# Editing a minibinder against UPF0297 protein KGMB03357_05730

The binder covers a largely helical surface of UPF0297 protein KGMB03357_05730, where valines, leucines and a tyrosine form a hydrophobic patch bordered by polar and charged side chains.

Target sequence: MANLHETQYFGRLEKEPENEAKRILMAVSNALREKGYNPVNQIVGYILSGDPTYITSYQNARVLIRKLERDELLEELVKDYLDRNE

Starting binder, 94 residues: SKKEEKKELLRLIKDVLKAVDEVEKEEDEEGRKKKGKEIANELIKKYGFSDDDEVQLLIVIVLGIFLLAAEKGAKSLKKAKALLKEIQKAVKKQ

Every structure and effect described here comes from computation, with nothing measured in a laboratory.

At the start, binder helix 3 supplies most of the interface. Its L58, V60, I61, L67 and L68 rest against target Y81, V44, L77, L48 and L74, respectively, while its E54, E71 and K72 form salt bridges with target R84, R70 and D71. From helix 4, binder L83 and I87 meet target V78.

Each step edits the parent, meaning the best design so far, and is compared with it. Residues belong to the binder unless marked as the target's.

## Step 1: E71D

The effect of E71D on predicted binding, judged against the parent, is a reduction. E71 forms a salt bridge with target R70, and the variant has no reliable bound arrangement. Aspartate keeps the charge but is one carbon shorter, so it may fall short of the arginine. The parent stays.

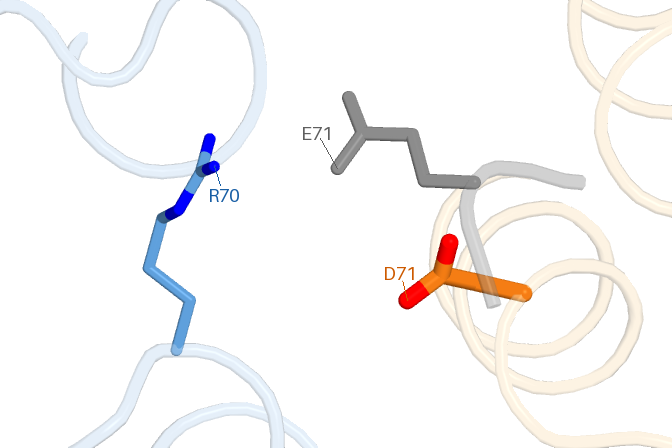
E71D beside target R70, with the old side chain in gray, the new one in orange and the target residue in blue. Dashes in these pictures mark polar contacts in a single prediction; only those that persist from model to model count as bonds in the text.

## Step 2: L58K and V60I

The modelled effect of L58K with V60I is strongly detrimental. In the parent, L58 lies against target Y81 and V60 against target V44; the variant cannot be placed with confidence. Burying a charge or crowding position 60 could each be responsible, and both edits are dropped.

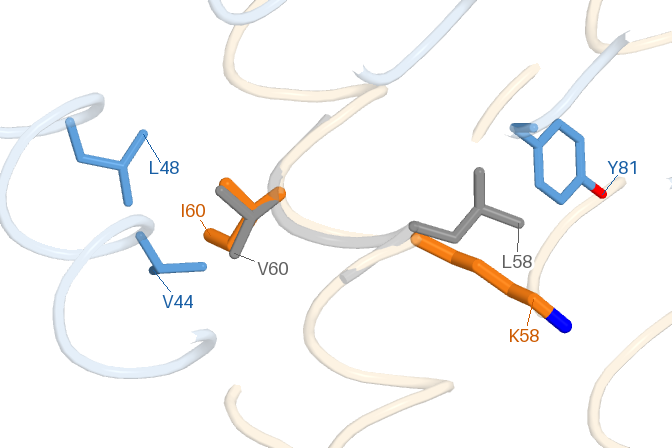
V60I and L58K with target V44, L48 and Y81.

## Step 3: A90Y

A90Y is predicted to make the design bind much worse. A90, in helix 4, only grazes target Y81 and L82, and no dependable complex emerges with tyrosine. Light contact need not mean spare room, and the ring is probably too large. Alanine stays.

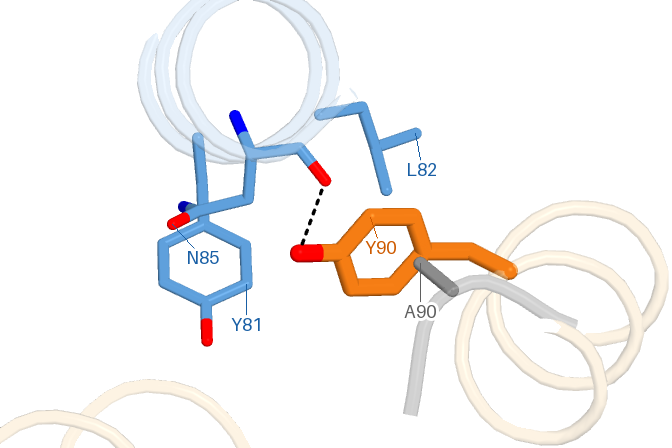
A90Y with target Y81, L82 and N85.

## Step 4: E54D and E71L

The expected consequence of E54D with E71L is weakened binding. The parent's glutamates pair with target R84 and R70, while the variant's placement is uncertain. Shortening one acid and removing the other may compromise both salt bridges, though their shares cannot be separated. Neither edit is kept.

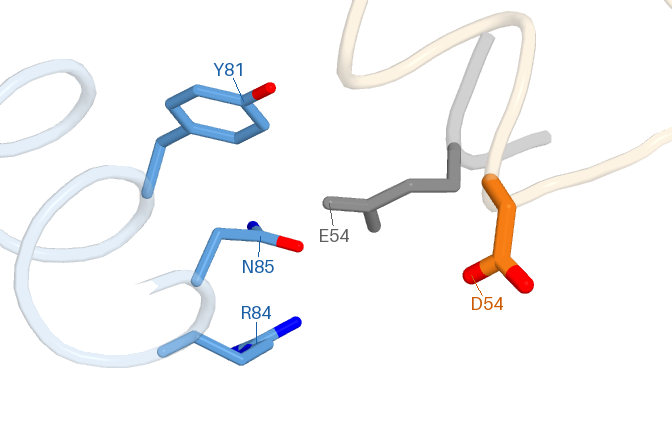
E54D with target Y81, R84 and N85.

## Step 5: E86R

Against the parent, E86R brings a large improvement in predicted binding. Binder E86, in helix 4, only brushes target L82, whereas arginine forms a salt bridge with the target's own E86. Reversing the charge plausibly turns repulsion into attraction. Elsewhere, F49 gains contact with target N38, and A90 with target N85. This design becomes the parent.

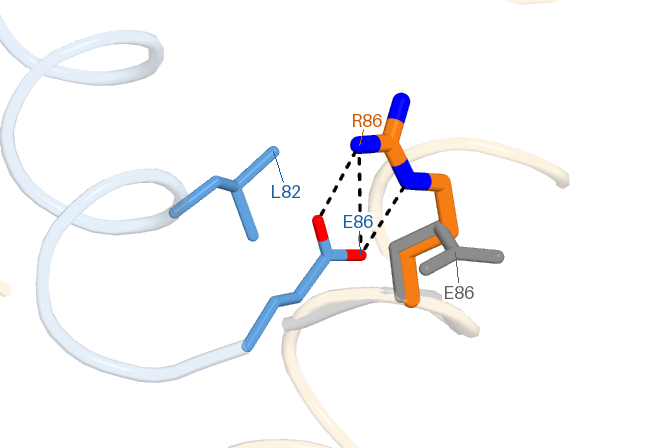
E86R with target L82 and E86, the old binder overlaid on the new pose.

## Step 6: L63I

The computed effect of L63I on binding is detrimental. L63 in helix 3 sits against target V44, but isoleucine only skims target L48. Contacts of F49 with target N38 and V60 with target L25 also disappear. Branching nearer the backbone seems to fit less well despite similar hydrophobicity, so leucine stays.

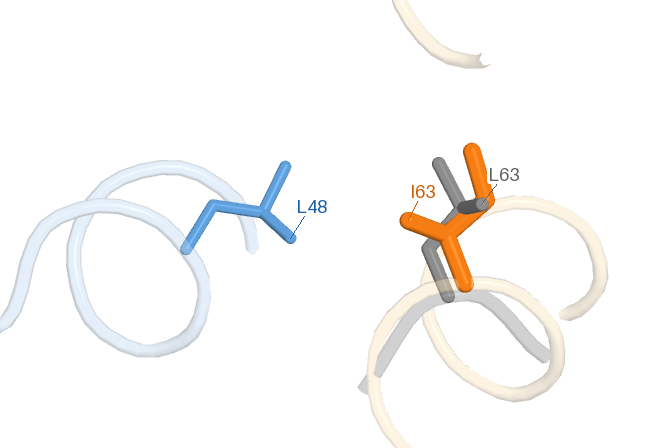
L63I with target L48, the old binder overlaid on the new pose.

## Step 7: Q56K

Q56K is expected to make this parent bind worse. Here Q56, in helix 3, hydrogen bonds to target S29 and R33 and touches target V40. Lysine instead bonds to target N41 and meets target V44 as the binder shifts.

D53 and F49 find new contacts, but K37, I44 and G48 lose theirs. The exchange appears unfavorable overall, and the edit is dropped.

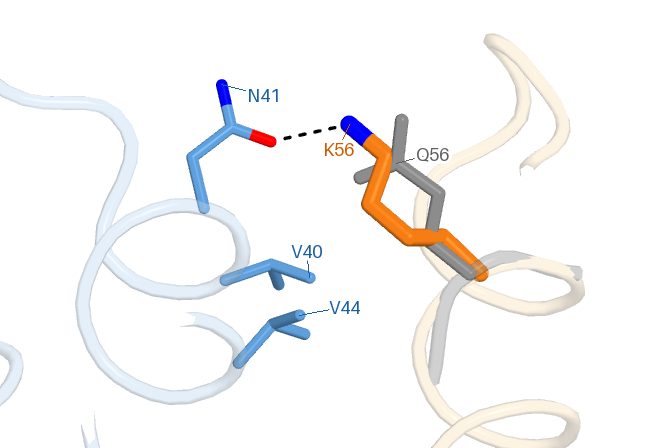
Q56K with target V40, N41 and V44, the old binder overlaid on the new pose.

## Step 8: I65V and Q94L

The predicted consequence of I65V with Q94L is strengthened binding. I65 in helix 3 presses on target V78, while valine lightly touches target L74 and V78. At the binder's tail, leucine gives up the hydrogen bonds of Q94 to target Y81 and N85 and merely brushes them. F49 also leaves target N38. These losses do not explain the gain. Both edits enter the parent.

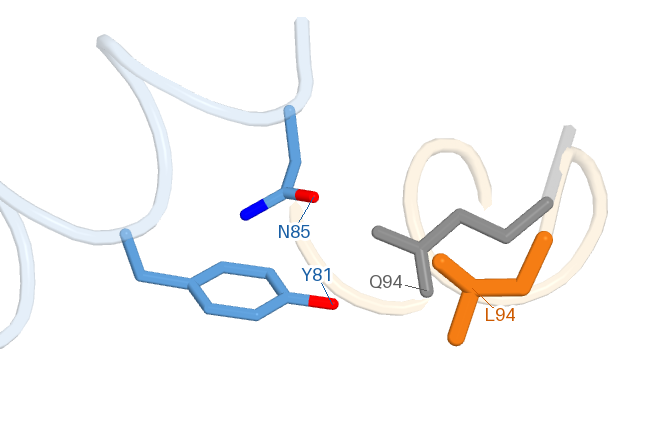
Q94L with target Y81 and N85.

## Step 9: E8M and V60G

Judged against the parent, E8M with V60G improves modelled binding. Position 8, in helix 1, has no lasting target contact before or after. V60 in this parent meets target L25, V40 and I43, whereas glycine lies lightly against target V44, L48 and L74.

D53 gains a hydrogen bond to target N38 and contact with target V40, and V65 settles on target L74. K37 loses target L48, and I44 loses target N41 and V44. Removing a side chain may let helix 3 seat differently, although neither edit is tested alone. Both are carried forward.

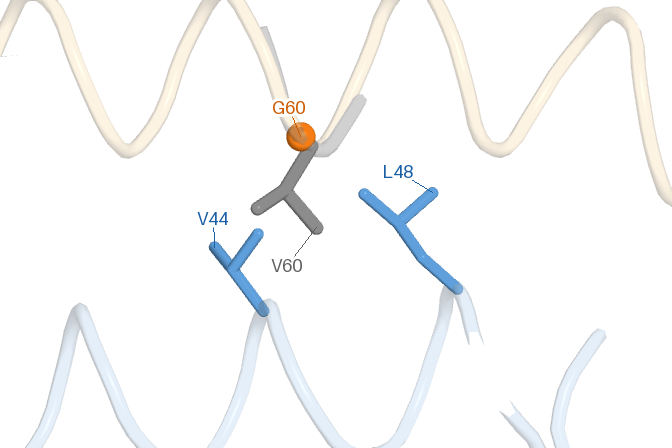
V60G with target V44 and L48, the old binder overlaid on the new pose.

## Step 10: G64E and L83F

The effect of G64E with L83F on predicted binding is severely detrimental. G64 in helix 3 just reaches target I47, L48 and L74, and L83 rests on target V78. The variant has no trustworthy placement. An acid facing hydrophobic residues, an oversized ring, or both could be the cause. The parent stays.

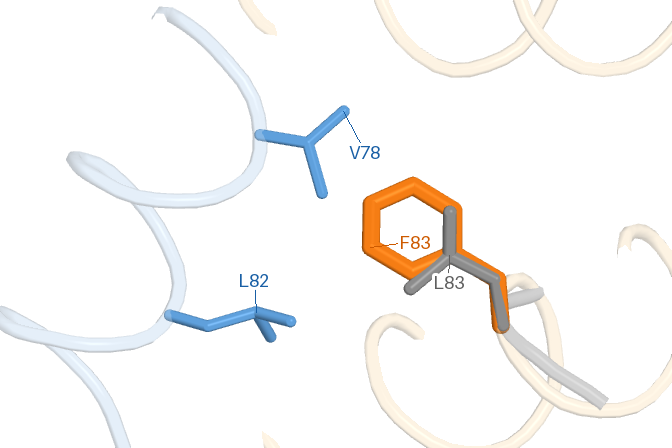
L83F with target V78 and L82, the variant overlaid on the parent's pose.

## Step 11: E5N and Q56K

With E5N and Q56K, the design is predicted to bind about as well as the parent. Position 5, in helix 1, holds no steady contact in either form. Lysine keeps the contact of Q56 with target V40 and adds a hydrogen bond to target N41. Nearby packing rearranges and the salt bridge from E54 to target R84 is lost, so gains and losses may cancel. Neither edit is kept.

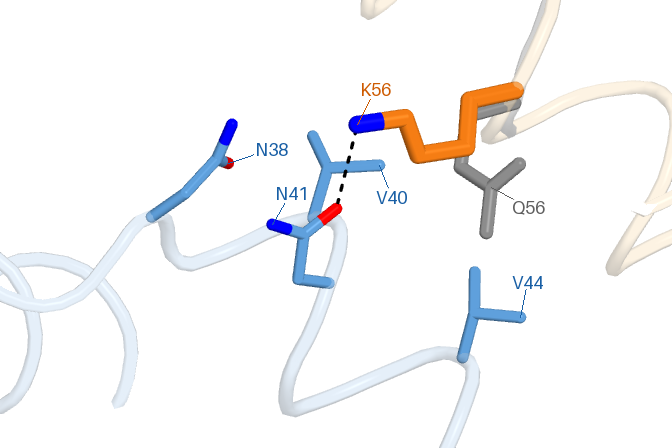
Q56K with target N38, V40, N41 and V44.

## Step 12: E71D

The computed consequence of E71D is essentially preserved binding. The salt bridge to target R70 disappears, and aspartate finds no steady partner. The same edit is harmful in step 1, which suggests that the interface now depends less on this bridge. E71 stays.

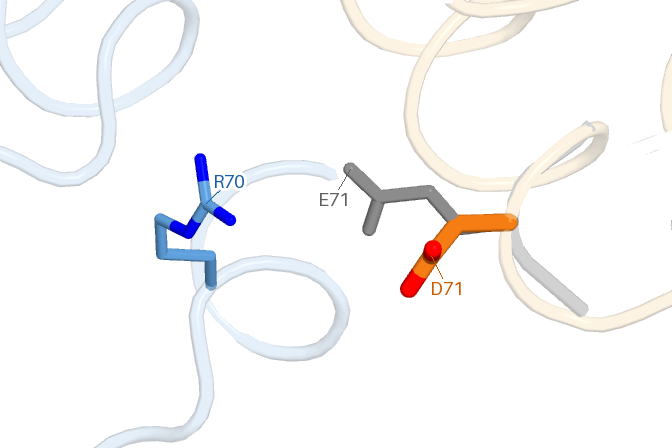
E71D with target R70.

## Step 13: L57E and I61E

Relative to the parent, L57E with I61E causes a large reduction in predicted binding. Both original helix 3 residues contact target L77, and I61 also meets target V78 and Y81. No convincing complex is found for the variant, probably because burying carboxylates on this patch strips them of water without compensation. Both edits are dropped.

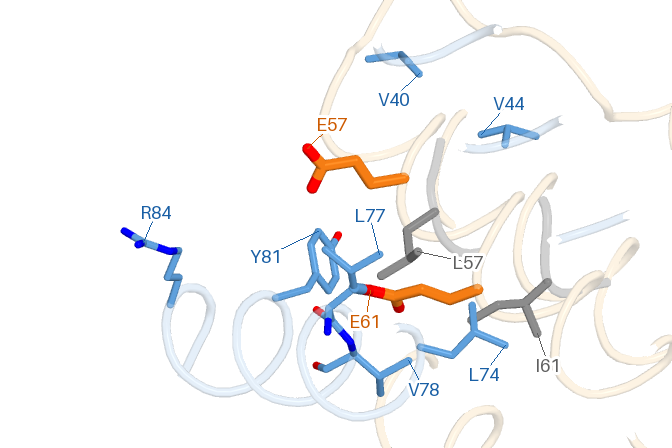
I61E and L57E with target V40, V44, L74, L77, V78, Y81 and R84.

## Step 14: Q56K

The modelled effect of Q56K alone is neutral. Lysine retains contact with target V40 and hydrogen bonds to target N41, while R86 gains target L82 and I61 loses target V78. Unlike in step 7, glutamine has no hydrogen bonds to surrender, which may explain the tolerance. The parent is unchanged.

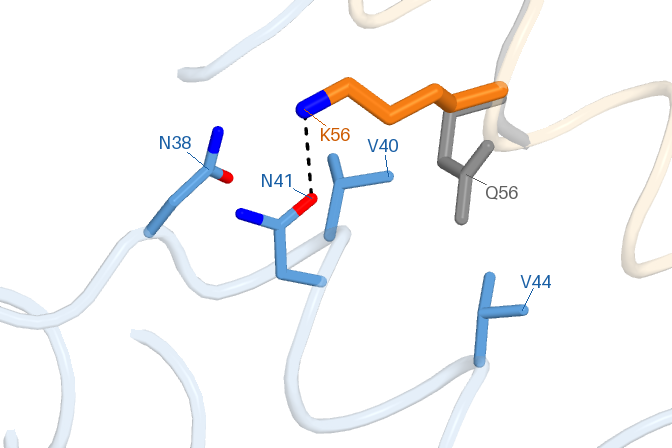
Q56K near target N38, V40, N41 and V44.

## Step 15: L68I

L68I is expected to make little difference to binding. Both isomers lie against target R70, D71 and L74, though I61 loses contact with target V78. This site appears less sensitive to branching than position 63. Leucine is retained.

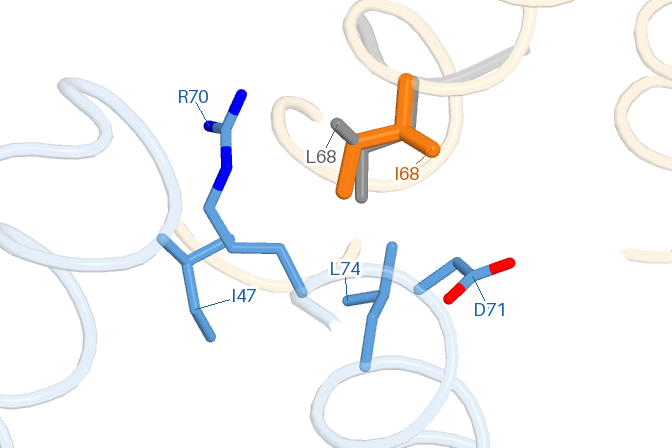
L68I with target I47, R70, D71 and L74.

## Step 16: Q56L

The predicted consequence of Q56L is preserved binding. Leucine touches target V40, as glutamine does, and also reaches target N41. A polar group seems unnecessary here in this parent, but the added contact brings no clear benefit, so Q56 stays.

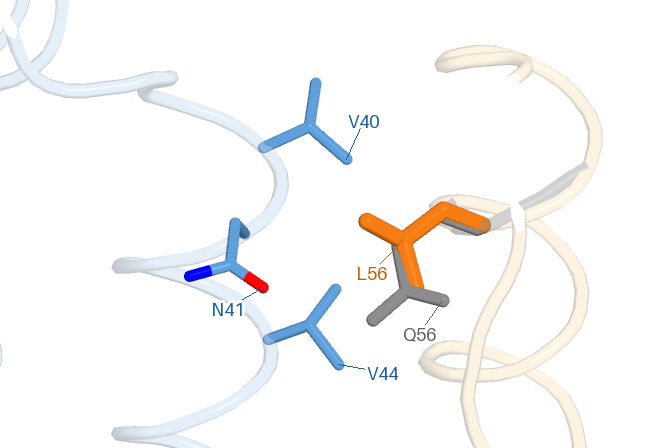
Q56L with target V40, N41 and V44.

## Step 17: G60T and L83T

The effect of G60T with L83T, judged against the parent, is a reduction in computed binding. T60 makes fuller contact than glycine, against target V44, I47 and L48, and R86 gains target L82. However, T83 keeps little of leucine's contact with target V78. Crowding at 60 or lost hydrophobic cover at 83 may outweigh the additions. Neither edit is kept.

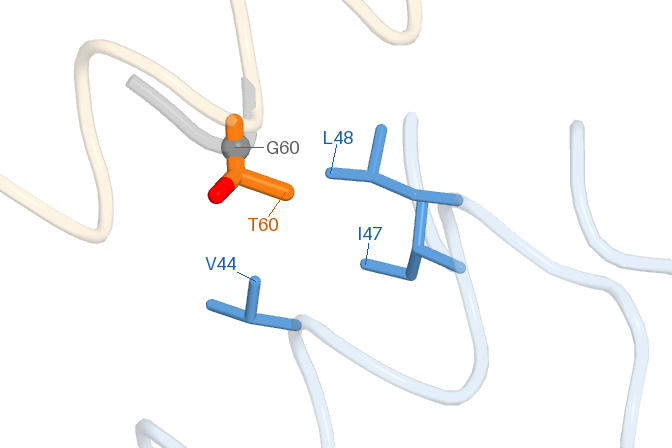
G60T with target V44, I47 and L48.

## Step 18: G64A and L68I

The effect of G64A with L68I on predicted binding is neutral. Alanine firms up glycine's light contact with target I47 and L74. I68 keeps target R70 and L74 but not target D71, and I61 loses target V78. Since L68I alone is also neutral, a methyl group at 64 appears tolerated. The parent stays.

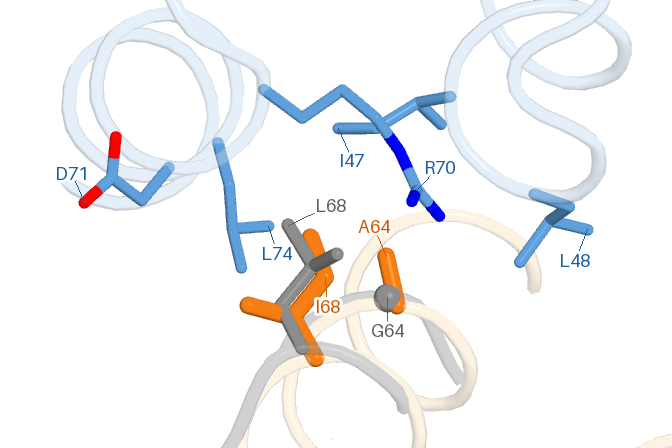
L68I and G64A with target I47, L48, R70, D71 and L74.

## Step 19: L67F and I87N

L67F with I87N is predicted to make the design bind far worse. L67 rests on target L48, I87 grazes target Y81 and L82, and the variant cannot be reliably positioned. The ring may crowd the interface, or asparagine may unsettle the hydrophobic packing of helix 4. Both edits are dropped.

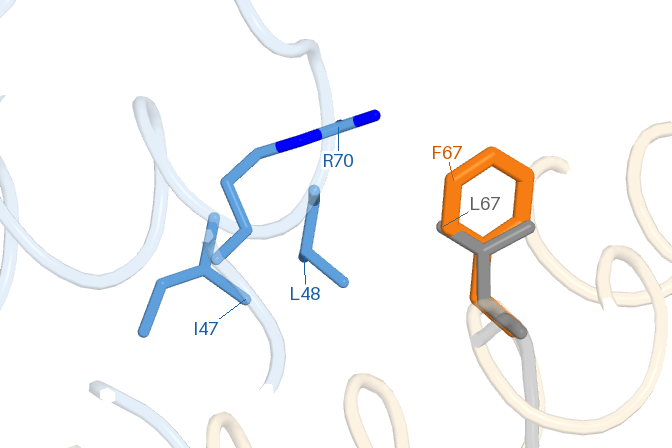
L67F with target I47, L48 and R70.

## The resulting design

The best design is the one from step 9, carrying E8M, V60G, I65V, E86R and Q94L. Its predicted binding is far better than that of the starting design, and its interface is modelled with confidence.

Final sequence: SKKEEKKMLLRLIKDVLKAVDEVEKEEDEEGRKKKGKEIANELIKKYGFSDDDEVQLLIGIVLGVFLLAAEKGAKSLKKAKALLKRIQKAVKKL

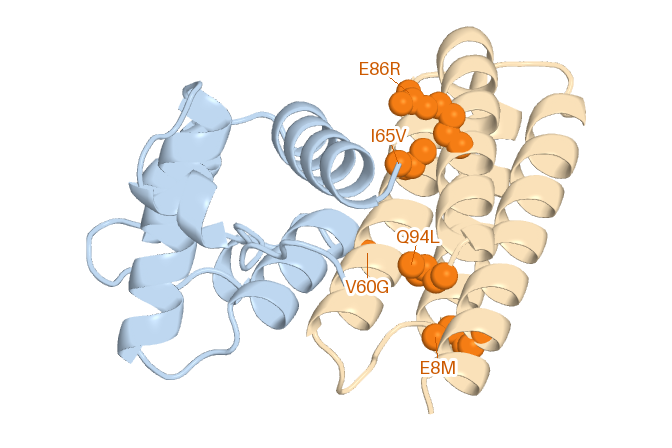
The whole final complex, with the target in pale blue, the binder in pale orange and side chains that differ from the start as orange spheres.

## What this target wants from a binder

The predictions favor an aliphatic face on helix 3. L57, L58 and I61 cover target L77, V78 and Y81, supported by L83 from helix 4. L63 and L67 cover target L48, while V65 and L68 meet target L74. Small residues suit the positions among and beside these: glycine at 60, glycine or alanine at 64, and alanine at 90.

Around that core, the predictions favor complementary charges. Arginine at 86, opposite target E86, is the only gain traced to a single edit. E54, E71 and K72 pair with target R84, R70 and D71, and D53 hydrogen bonds to target N38. In the final design, the bridge from 71 appears dispensable, and position 56 accepts glutamine, lysine or leucine.

The predictions argue against tyrosine at 90 and isoleucine at 63. With less certainty, because the evidence comes from paired edits, they also disfavor charges at 57, 58, 61 and 64, aromatic rings at 67 and 83, branched side chains at 60, and polar replacements at 83 and 87.